# An antibody Fv against a Bacteroidota gamma-glutamylcyclotransferase AIG2-like domain-containing protein

Target sequence: MNQTTVHQIFVYGSLRSGFNAPAYEYISRYFQLVAPAKVRGLLFDMGEYPAAVPTQQDHFLLGELYAIKQEEEFGWALDQLDEYEGINESPEDSPVSFKRELVEVITESGNTIAWIYWFSGSIADKPLIASGDVLEYLHQQQQKK

Starting Fv: VH: QVQLQQSGAELVKPGASVKLSCKASGYTFTNSYMYWVKQRPGQGLEWIGEIDPENGEANFNEKFKSKATLTVDKSSSTAYMQLSSLTSEDSAVYYCTRGSKPYYWGQGTLVTVSA VL: DIQMTQSPASLSVSVGETVTITCRASENIGGFFAWYQQKQGKSPQLLVYAASKLADGVPSRFSGSGSGTQYSLKINSLQSEDFGSYYCQHSYTLPFTFGGGTKLEIK

A model of the two together, with the target as the first chain:
């Protein structure tokens, strides 16, 4: 019931600054960076995109915490991100989709609650990004050529 | 109530310039991009460009980059578009619209370029 | 620039009929997509955002769908107030181009 009052998102993949996906333009228009942040989870290289799943292990996603600039626009902005992440597609009709959930986010100034997009498909045989940092991973892949 | 109030119709000669205004109210002006859209009589919509009222930075459709100049006045919550070197191809209705939640369009300003 | 190819350019239909208007993007736009309605002599109004979400106050006879490069607007049981022009627009990468429009006329 109180989930509609959470006006923050945590991004770790293609929506993160520095990933250079076009969708980040949308993030920067409606949201303000609050802090670098981390969330407990496992990050995988799906080939064309990174994907994270929740975990109880001591593994963390490194990313960014954002807050909406104007509260009245949060639902509208989130609906667009939901469409981008494939949430509006049937799981049976799309093998690639994400689920939006609330999660505890860790920052240097304390913990808070934000929305995250968890991968809802199979991670079988996908490389783990052990650092939890997609940008570091991509940089290392470019150094390998 | 969110409103975008545009300036009145313009009748101008070829080669002249015109400056159109769009006064915003009912929201925080600096938190949303302002878009400008052109519609020639009986024609479709063309996206001209946008301006970030926070810092005054503008982006344009390349077609309009040499034609349009976008500015803002934060103190009056007003966006401006200047059209230069006018030709008959510039005769159109020009709209401003709030880019973040485009439920709100100005009423349009008719520009007529006539010798 | 991403090109938005809208079809048909015009339609003549009767009240009560169902119509579908389509829009194709020249590249994947990730659902950053909207439909607008413009009645004669009026400003455009948002109908659909995020490909499938109805804007506030839009009747449920309107529906948007699609993903990737292919998007559609469906109008069930047309009403007399639905005649006018319809435009698609993407908001993925600059510039945020419109489709060419569809004029919906009374048969």
């Amino acid at each position: 019931m109180n989930q509609t009052t959470v006006h923050q998102i945590f991004v770790y993949g293609s929506l993160r600054s520095g990933f250079n996906a076009p969708a980040y333009e949308y993030i920067s228009r409606y949201f303000q960076l609050v802090a670098p942040a981390k969330v407990r989870g496992l990050l995988f290289d799906m080939g064309e995109y990174p994907a994270a799943v929740p975990t109880q292990q001591d593994h963390f996603l490194l990313g960014e915490l954002y807050a909406i600039k104007q509260e009245e626009e949060f639902g509208w902005a989130l609906d667009q991100l939901d469409e981008y992440e494939g949430i509006n597609e049937s799981p049976e009709d799309s093998p690639v989709s994400f689920k939006r959930e609330l999660v505890e986010v860790i920052t240097e100034s304390g913990n808070t609650i934000a929305w995250i997009y968890w991968f809802s498909g199979s991670i079988a045989d996908k490389p783990l990004i052990a650092s939890g940092d997609v940008l570091e991973y991509l940089h290392q892949q470019q150094q390998k050529k | 109530q969110v409103q975008l109030q545009q300036s009145g119709a313009e009748l101008v000669k070829p080669g002249a310039s015109v400056k159109l205004s769009c006064k915003a109210s009912g929201y925080t002006f600096t938190n949303s991009y302002m878009y400008w859209v052109k519609q020639r009589p009986g024609q479709g919509l063309e996206w001209i460009g946008e301006i970030d009222p926070e810092n005054g930075e503008a982006n344009f459709n390349e077609k309009f980059k040499s034609k349009a100049t976008l500015t803002v006045d934060k103190s009056s919550s007003t966006a401006y578009m200047q059209l230069s070197s006018l030709t008959s191809e510039d005769s159109a209705v020009y709209y401003c619209t709030r880019g973040s939640k485009p439920y709100y369009w100005g009423q349009g300003t008719l520009v007529t370029v006539s010798a | 620039d991403i090109q938005m190819t809208q079809s048909p350019a015009s339609l003549s239909v009767s009240v009560g009929e169902t119509v579908t208007i389509t829009c194709r993007a020249s590249e994947n736009i990730g659902g950053f997509f909207a439909w607008y309605q413009q009645k004669q002599g009026k400003s455009p109004q948002l109908l659909v955002y995020a490909a499938s979400k109805l804007a506030d106050g839009v009747p449920s006879r309107f529906s948007g769908s699609g993903s990737g490069t292919q998007y559609s607007l469906k109008i069930n049981s047309l009403q007399s107030e639905d005649f006018g022009s319809y435009y698609c627009q993407h908001s993925y990468t600059l510039p945020f181009t419109f489709g060419g429009g569809t004029k919906l006329e009374i048969k």

All structures and outcomes described here are computed predictions, assessed at the binding interface, rather than measurements.

## Contacts at Gln70, Arg29 and Pro22

The first candidate has glutamine in place of both H:Ser32 and L:Phe96 (H: and L: mark the antibody's heavy and light chains, each numbered sequentially; unprefixed residues are the target's). In the prediction, it looks like a step backward. H:Gln32 keeps serine's hydrogen bond to Gln70, but L:Gln96 only grazes Arg29, against which the phenylalanine rests. H:Asn31 also loses its packing with Gln70, and L:Gly31 its backbone hydrogen bond to Gln80. Aromatic rings suit arginine's flat, charged end, so losing one may matter, although neither change is tested alone.

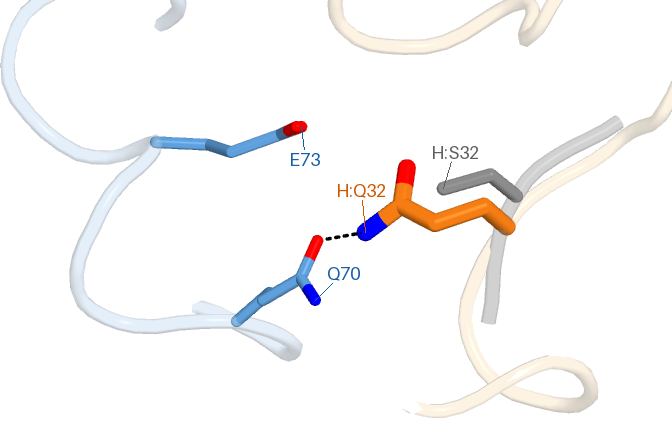
Glutamine (orange) replaces H:Ser32 (gray) near the target's Gln70 and Glu73 (blue). The close-ups each come from a single predicted structure, whose polar contacts are dashed; some don't hold up in repeat predictions, and the text doesn't count them.

With histidine in place of L:Tyr92 in CDR-L3, the antibody is predicted to hold the target far more loosely than does the parent sequence, the best design so far. Either ring lies against Pro22. The bond from L:Gly31 to Gln80 disappears, while H:Asn31 gains contact with Lys69. These shifts do not explain so large a loss.

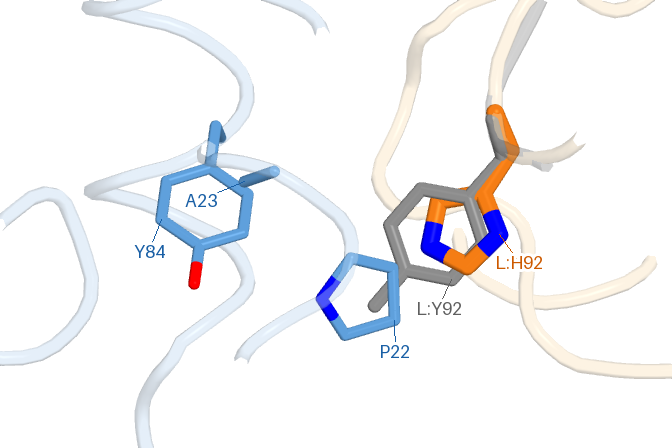
Histidine replaces L:Tyr92 near Pro22, Ala23 and Tyr84.

## The light chain at Gln80

The candidate with lysine in place of L:Ala50 in CDR-L2 is computed to bind far worse. Alanine fits against the helical residues Asp79 and Gln80, whereas the lysine variant cannot be placed reliably on the target. Nearby acids might seem to invite a positive charge, but there is probably too little room for a long side chain.

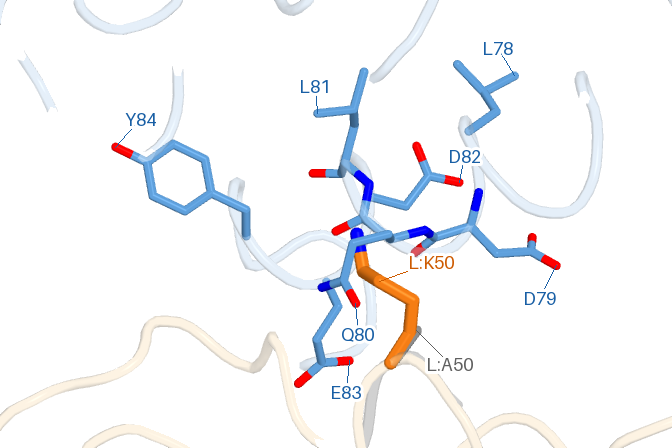
Lysine replaces L:Ala50 near Asp79, Gln80 and Glu83, with the variant laid onto the parent's pose.

Tryptophan in place of L:Gly31 in CDR-L1, with leucine in place of L:Phe96, looks like a large predicted setback. In the parent, the glycine backbone bonds to Gln80 and the phenylalanine meets Arg29; the candidate yields no dependable arrangement to compare. Crowding by tryptophan and loss of the ring at Arg29 are both plausible causes.

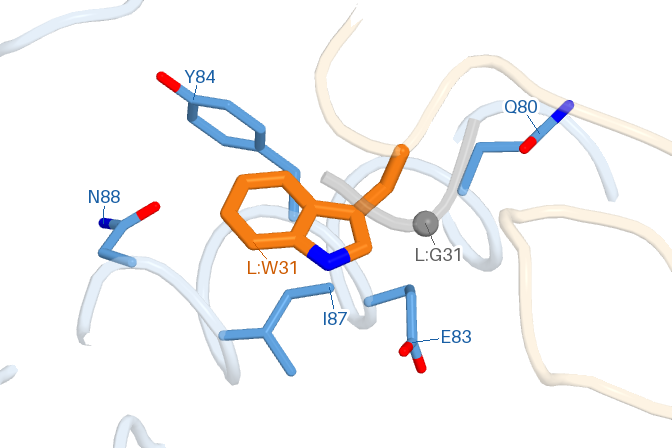
Tryptophan replaces L:Gly31 near Gln80, Glu83 and Tyr84.

## Around Glu73, Glu83 and Tyr84

With arginine in place of H:Ser100 in CDR-H3, the modelled grip is about as tight as the parent's. Serine hydrogen-bonds to Glu73 and, through its backbone, to Tyr30. Arginine packs against both, forms a salt bridge with Glu73 and bonds to the backbone of Arg29, while H:Ser32 loses its bond to Gln70. Gains and losses apparently cancel, and serine stays.

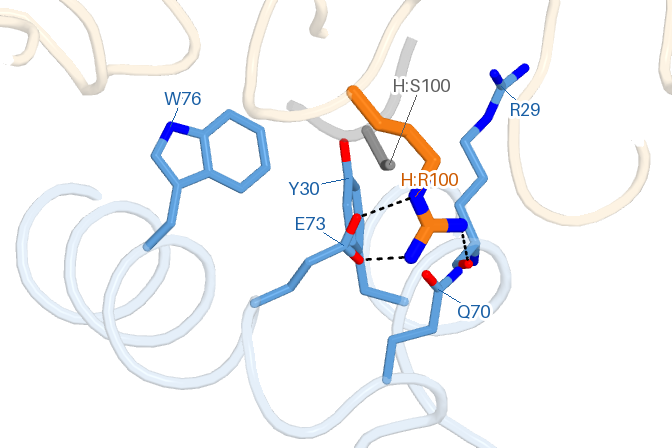
Arginine replaces H:Ser100 near Arg29, Tyr30 and Glu73.

The candidate with proline in place of L:Ser52 in CDR-L2 is expected to bind about the same. Either residue merely brushes Glu83 and Asn88, which may explain the tolerance. CDR-H1 gains contacts with Lys69 and Gln70, while L:Gly31 loses its bond to Gln80. The starting Fv remains the parent sequence.

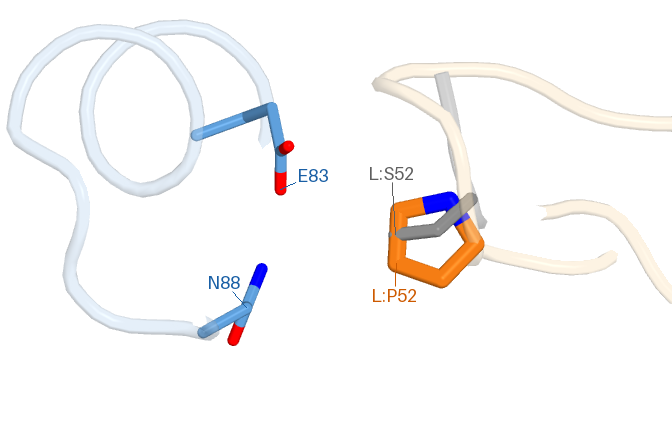
Proline replaces L:Ser52 near Glu83 and Asn88.

Phenylalanine in place of L:Gly30 in CDR-L1 emerges from the calculation as an improvement. Glycine scarcely reaches Gln80, Glu83 and Tyr84, whereas the new ring settles against Tyr84. Elsewhere, H:Asn31 gains packing with Lys69. The benefit probably comes from burying aromatic surface that glycine cannot cover. L:Phe30 is carried forward.

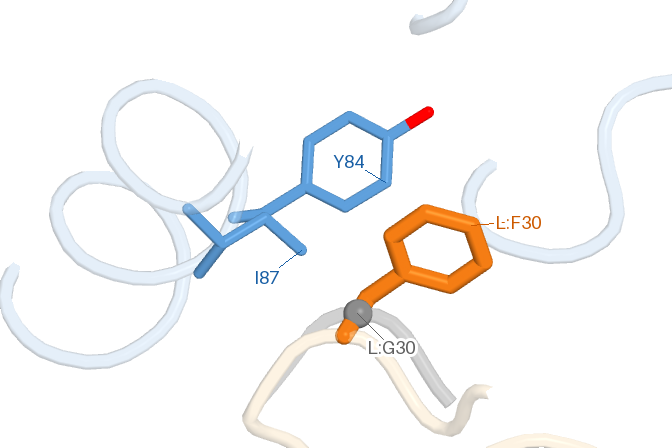
Phenylalanine replaces L:Gly30 near Tyr84 and Ile87.

## Lys69 and the helix bearing Tyr26 and Tyr30

With lysine in place of H:Asn31 in CDR-H1 and aspartate in place of H:Gly99 in CDR-H3, the antibody is predicted to hold on more tightly than its parent. Lysine preserves asparagine's contacts with Lys69 and Gln70. Where glycine hardly meets Tyr30, aspartate bonds to it through both backbone and side chain, and adds a salt bridge with Arg29. L:Tyr92 gains contact with Ala23, and L:Leu46 loses contact with Trp76. The new polar bonds offer a possible explanation, but the contributions of the two changes cannot be separated. Both enter the parent sequence.

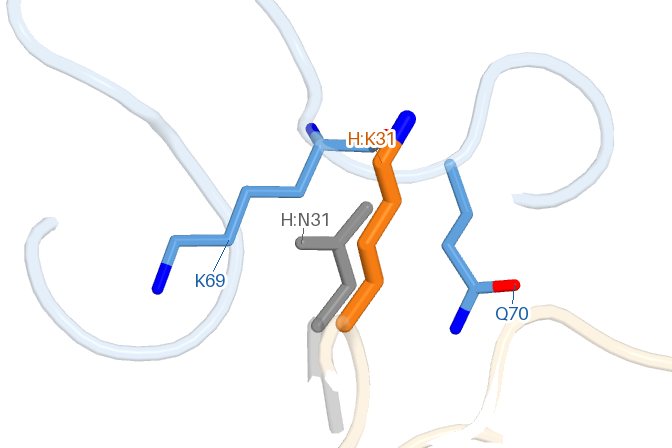
Lysine replaces H:Asn31 near Lys69 and Gln70.

Lysine in place of H:Ser100 leaves computed binding about the same and is not kept. Serine's hydrogen bond to Glu73 becomes a salt bridge, and lysine also reaches Tyr30 and the backbone of Arg29. However, H:Arg98 loses its own bridge to Glu73, and hydrogen bonds from H:Ser32 to Gln70 and H:Asp99 to Tyr30 disappear. Like arginine here, lysine seems only to exchange one set of interactions for another.

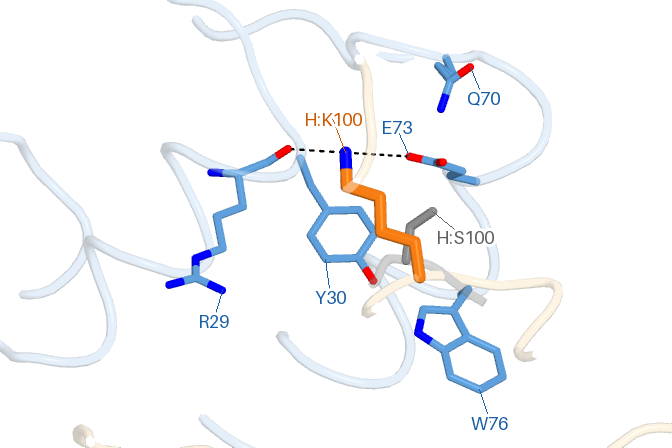
Lysine replaces H:Ser100 near Arg29, Tyr30 and Glu73.

Tyrosine in place of L:Phe32 in CDR-L1, with glycine in place of L:Ser52, looks like a large step backward in the model. Phenylalanine nestles among Ala23, Tyr26, Gln80 and Tyr84; tyrosine retains only Tyr26 and Tyr84. Glycine gives up a faint contact with Glu83, and H:Asp99 trades its backbone bond to Tyr30 for packing. The added hydroxyl may fit poorly in a snug site, though a more flexible CDR-L2 could also contribute.

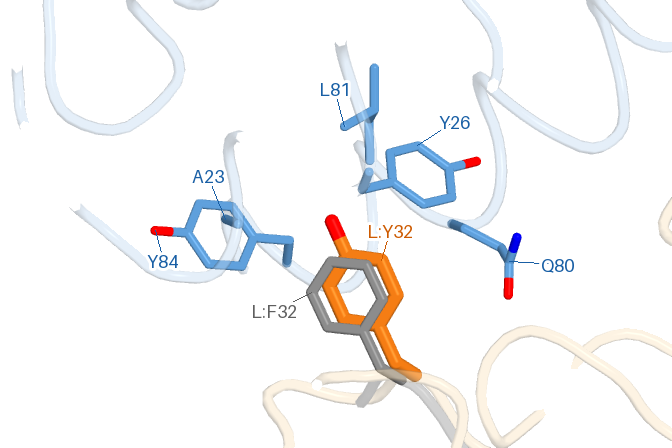
Tyrosine replaces L:Phe32 among Ala23, Tyr26, Gln80 and Tyr84.

## The helical face at Trp76 and Asp79

With proline in place of H:Lys101 in CDR-H3, the predicted hold is tighter than the parent's. Lysine lies against Glu73, whereas proline rests on Trp76. H:Tyr27 and H:Thr28 now engage Gln70, and H:Ser32 bonds to Glu73. In exchange, H:Asp99 loses its bridge to Arg29 and its backbone bond to Tyr30, and H:Ser100 its bond to Glu73. Proline's ring suits an aromatic face and may also steady the loop. H:Pro101 is carried forward.

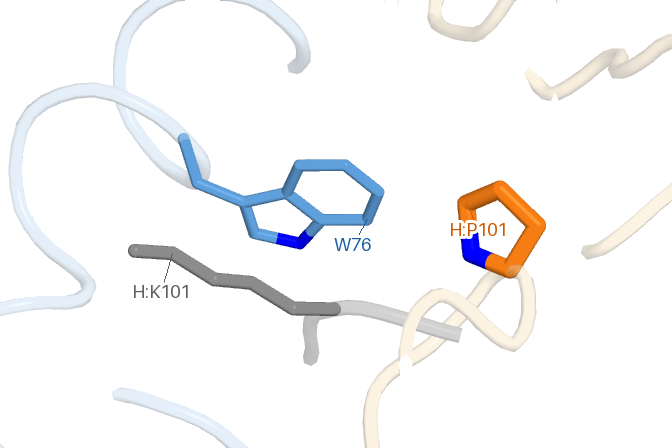
Proline replaces H:Lys101 beside Trp76, with the old binder laid onto the new pose.

The candidate with tyrosine in place of H:Pro101 and phenylalanine in place of the framework residue L:Tyr49 is expected to bind worse. H:Tyr101 still meets Trp76, and L:Phe49 still lies against Trp76 and Asp79, but the hydrogen bond to Asp79 goes with the hydroxyl. Heavy-chain bonds to Tyr30 and Glu73 return, while some packing with Gln70 and Trp76 is lost. The missing hydroxyl, the loss of proline's rigidity, or both could be responsible.

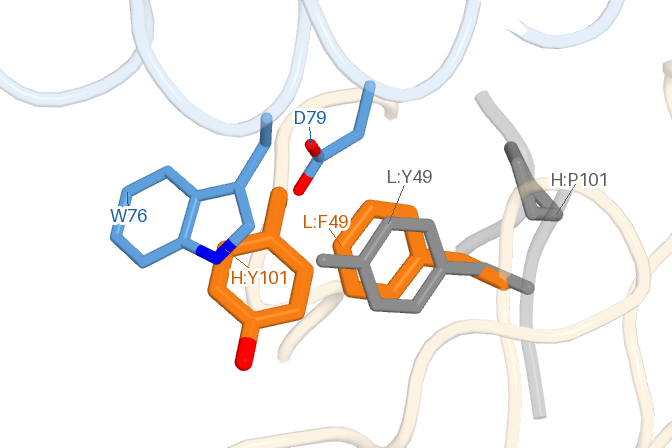
Phenylalanine replaces L:Tyr49 and tyrosine replaces H:Pro101 near Trp76 and Asp79.

With isoleucine in place of H:Asp99 and tyrosine in place of L:Phe32, the modelled hold is far looser. Isoleucine packs against Tyr30 and removes a negative charge close to Glu73, but forfeits aspartate's hydrogen bond to Tyr30 and contact with Trp76. H:Ser100 also loses its backbone bond to Tyr30, and L:Leu46 its contact with Trp76. L:Tyr32 again misses Ala23, which casts suspicion on that change without isolating it.

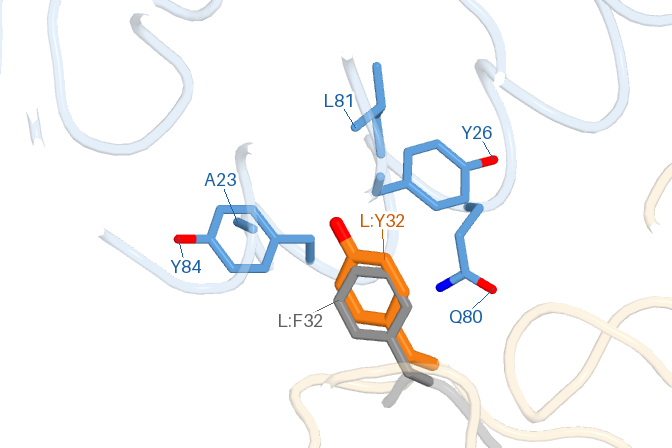
Tyrosine replaces L:Phe32 near Ala23, Tyr26, Gln80 and Tyr84.

The candidate with histidine in place of L:Lys53 in CDR-L2 is predicted to bind about the same. Both side chains lean on Asp79 without forming a salt bridge, suggesting that a full positive charge matters little here. Lysine stays.

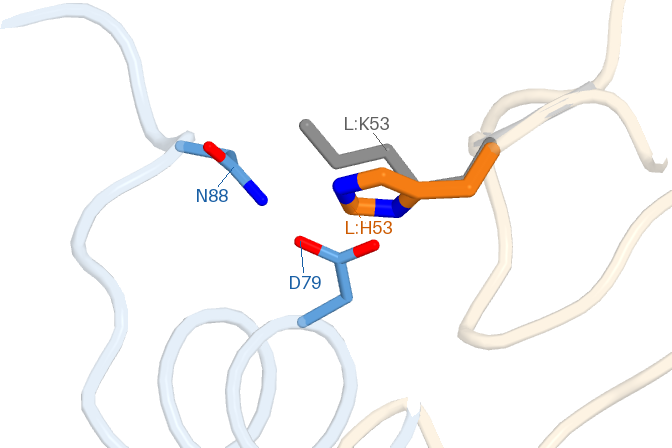
Histidine replaces L:Lys53 near Asp79 and Asn88.

## The interface as a whole

The best design overall carries L:Phe30, H:Lys31, H:Asp99 and H:Pro101. Its interface is modelled with confidence, and it is predicted to bind far better than the starting Fv.

Final sequence: VH: QVQLQQSGAELVKPGASVKLSCKASGYTFTKSYMYWVKQRPGQGLEWIGEIDPENGEANFNEKFKSKATLTVDKSSSTAYMQLSSLTSEDSAVYYCTRDSPPYYWGQGTLVTVSA VL: DIQMTQSPASLSVSVGETVTITCRASENIFGFFAWYQQKQGKSPQLLVYAASKLADGVPSRFSGSGSGTQYSLKINSLQSEDFGSYYCQHSYTLPFTFGGGTKLEIK

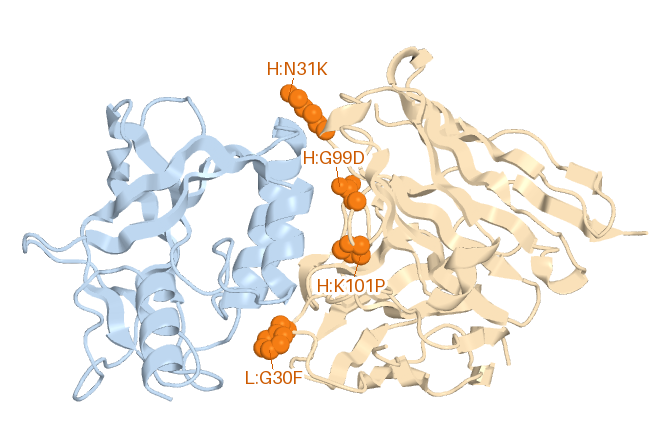
The final complex shows the target in pale blue, the antibody in pale orange and the changed side chains as orange spheres.

The predictions favor rings against the target's helical aromatics: phenylalanine at L:30 against Tyr84, phenylalanine at L:32 among Ala23, Tyr26, Gln80 and Tyr84, and proline at H:101 against Trp76. Tyrosine at L:49 both covers Trp76 and bonds to Asp79.

Around these, the favored design pairs H:Glu50 with Arg29, which H:Tyr33 and L:Phe96 also contact, and H:Arg98 with Glu73. Serines at H:32 and H:100 supply hydrogen bonds. Lysine at H:31, beside Lys69 and Gln70, and aspartate at H:99, bonded to Tyr30, are favored as a pair.

The predictions argue most directly against lysine at L:50 and histidine at L:92. Paired changes also counsel against bulk at L:31, a hydroxyl at L:32, and removing the ring at L:96 or the hydroxyl at L:49. Long basic residues at H:100 bring no predicted gain despite their salt bridge, so a new contact is best weighed against those it displaces.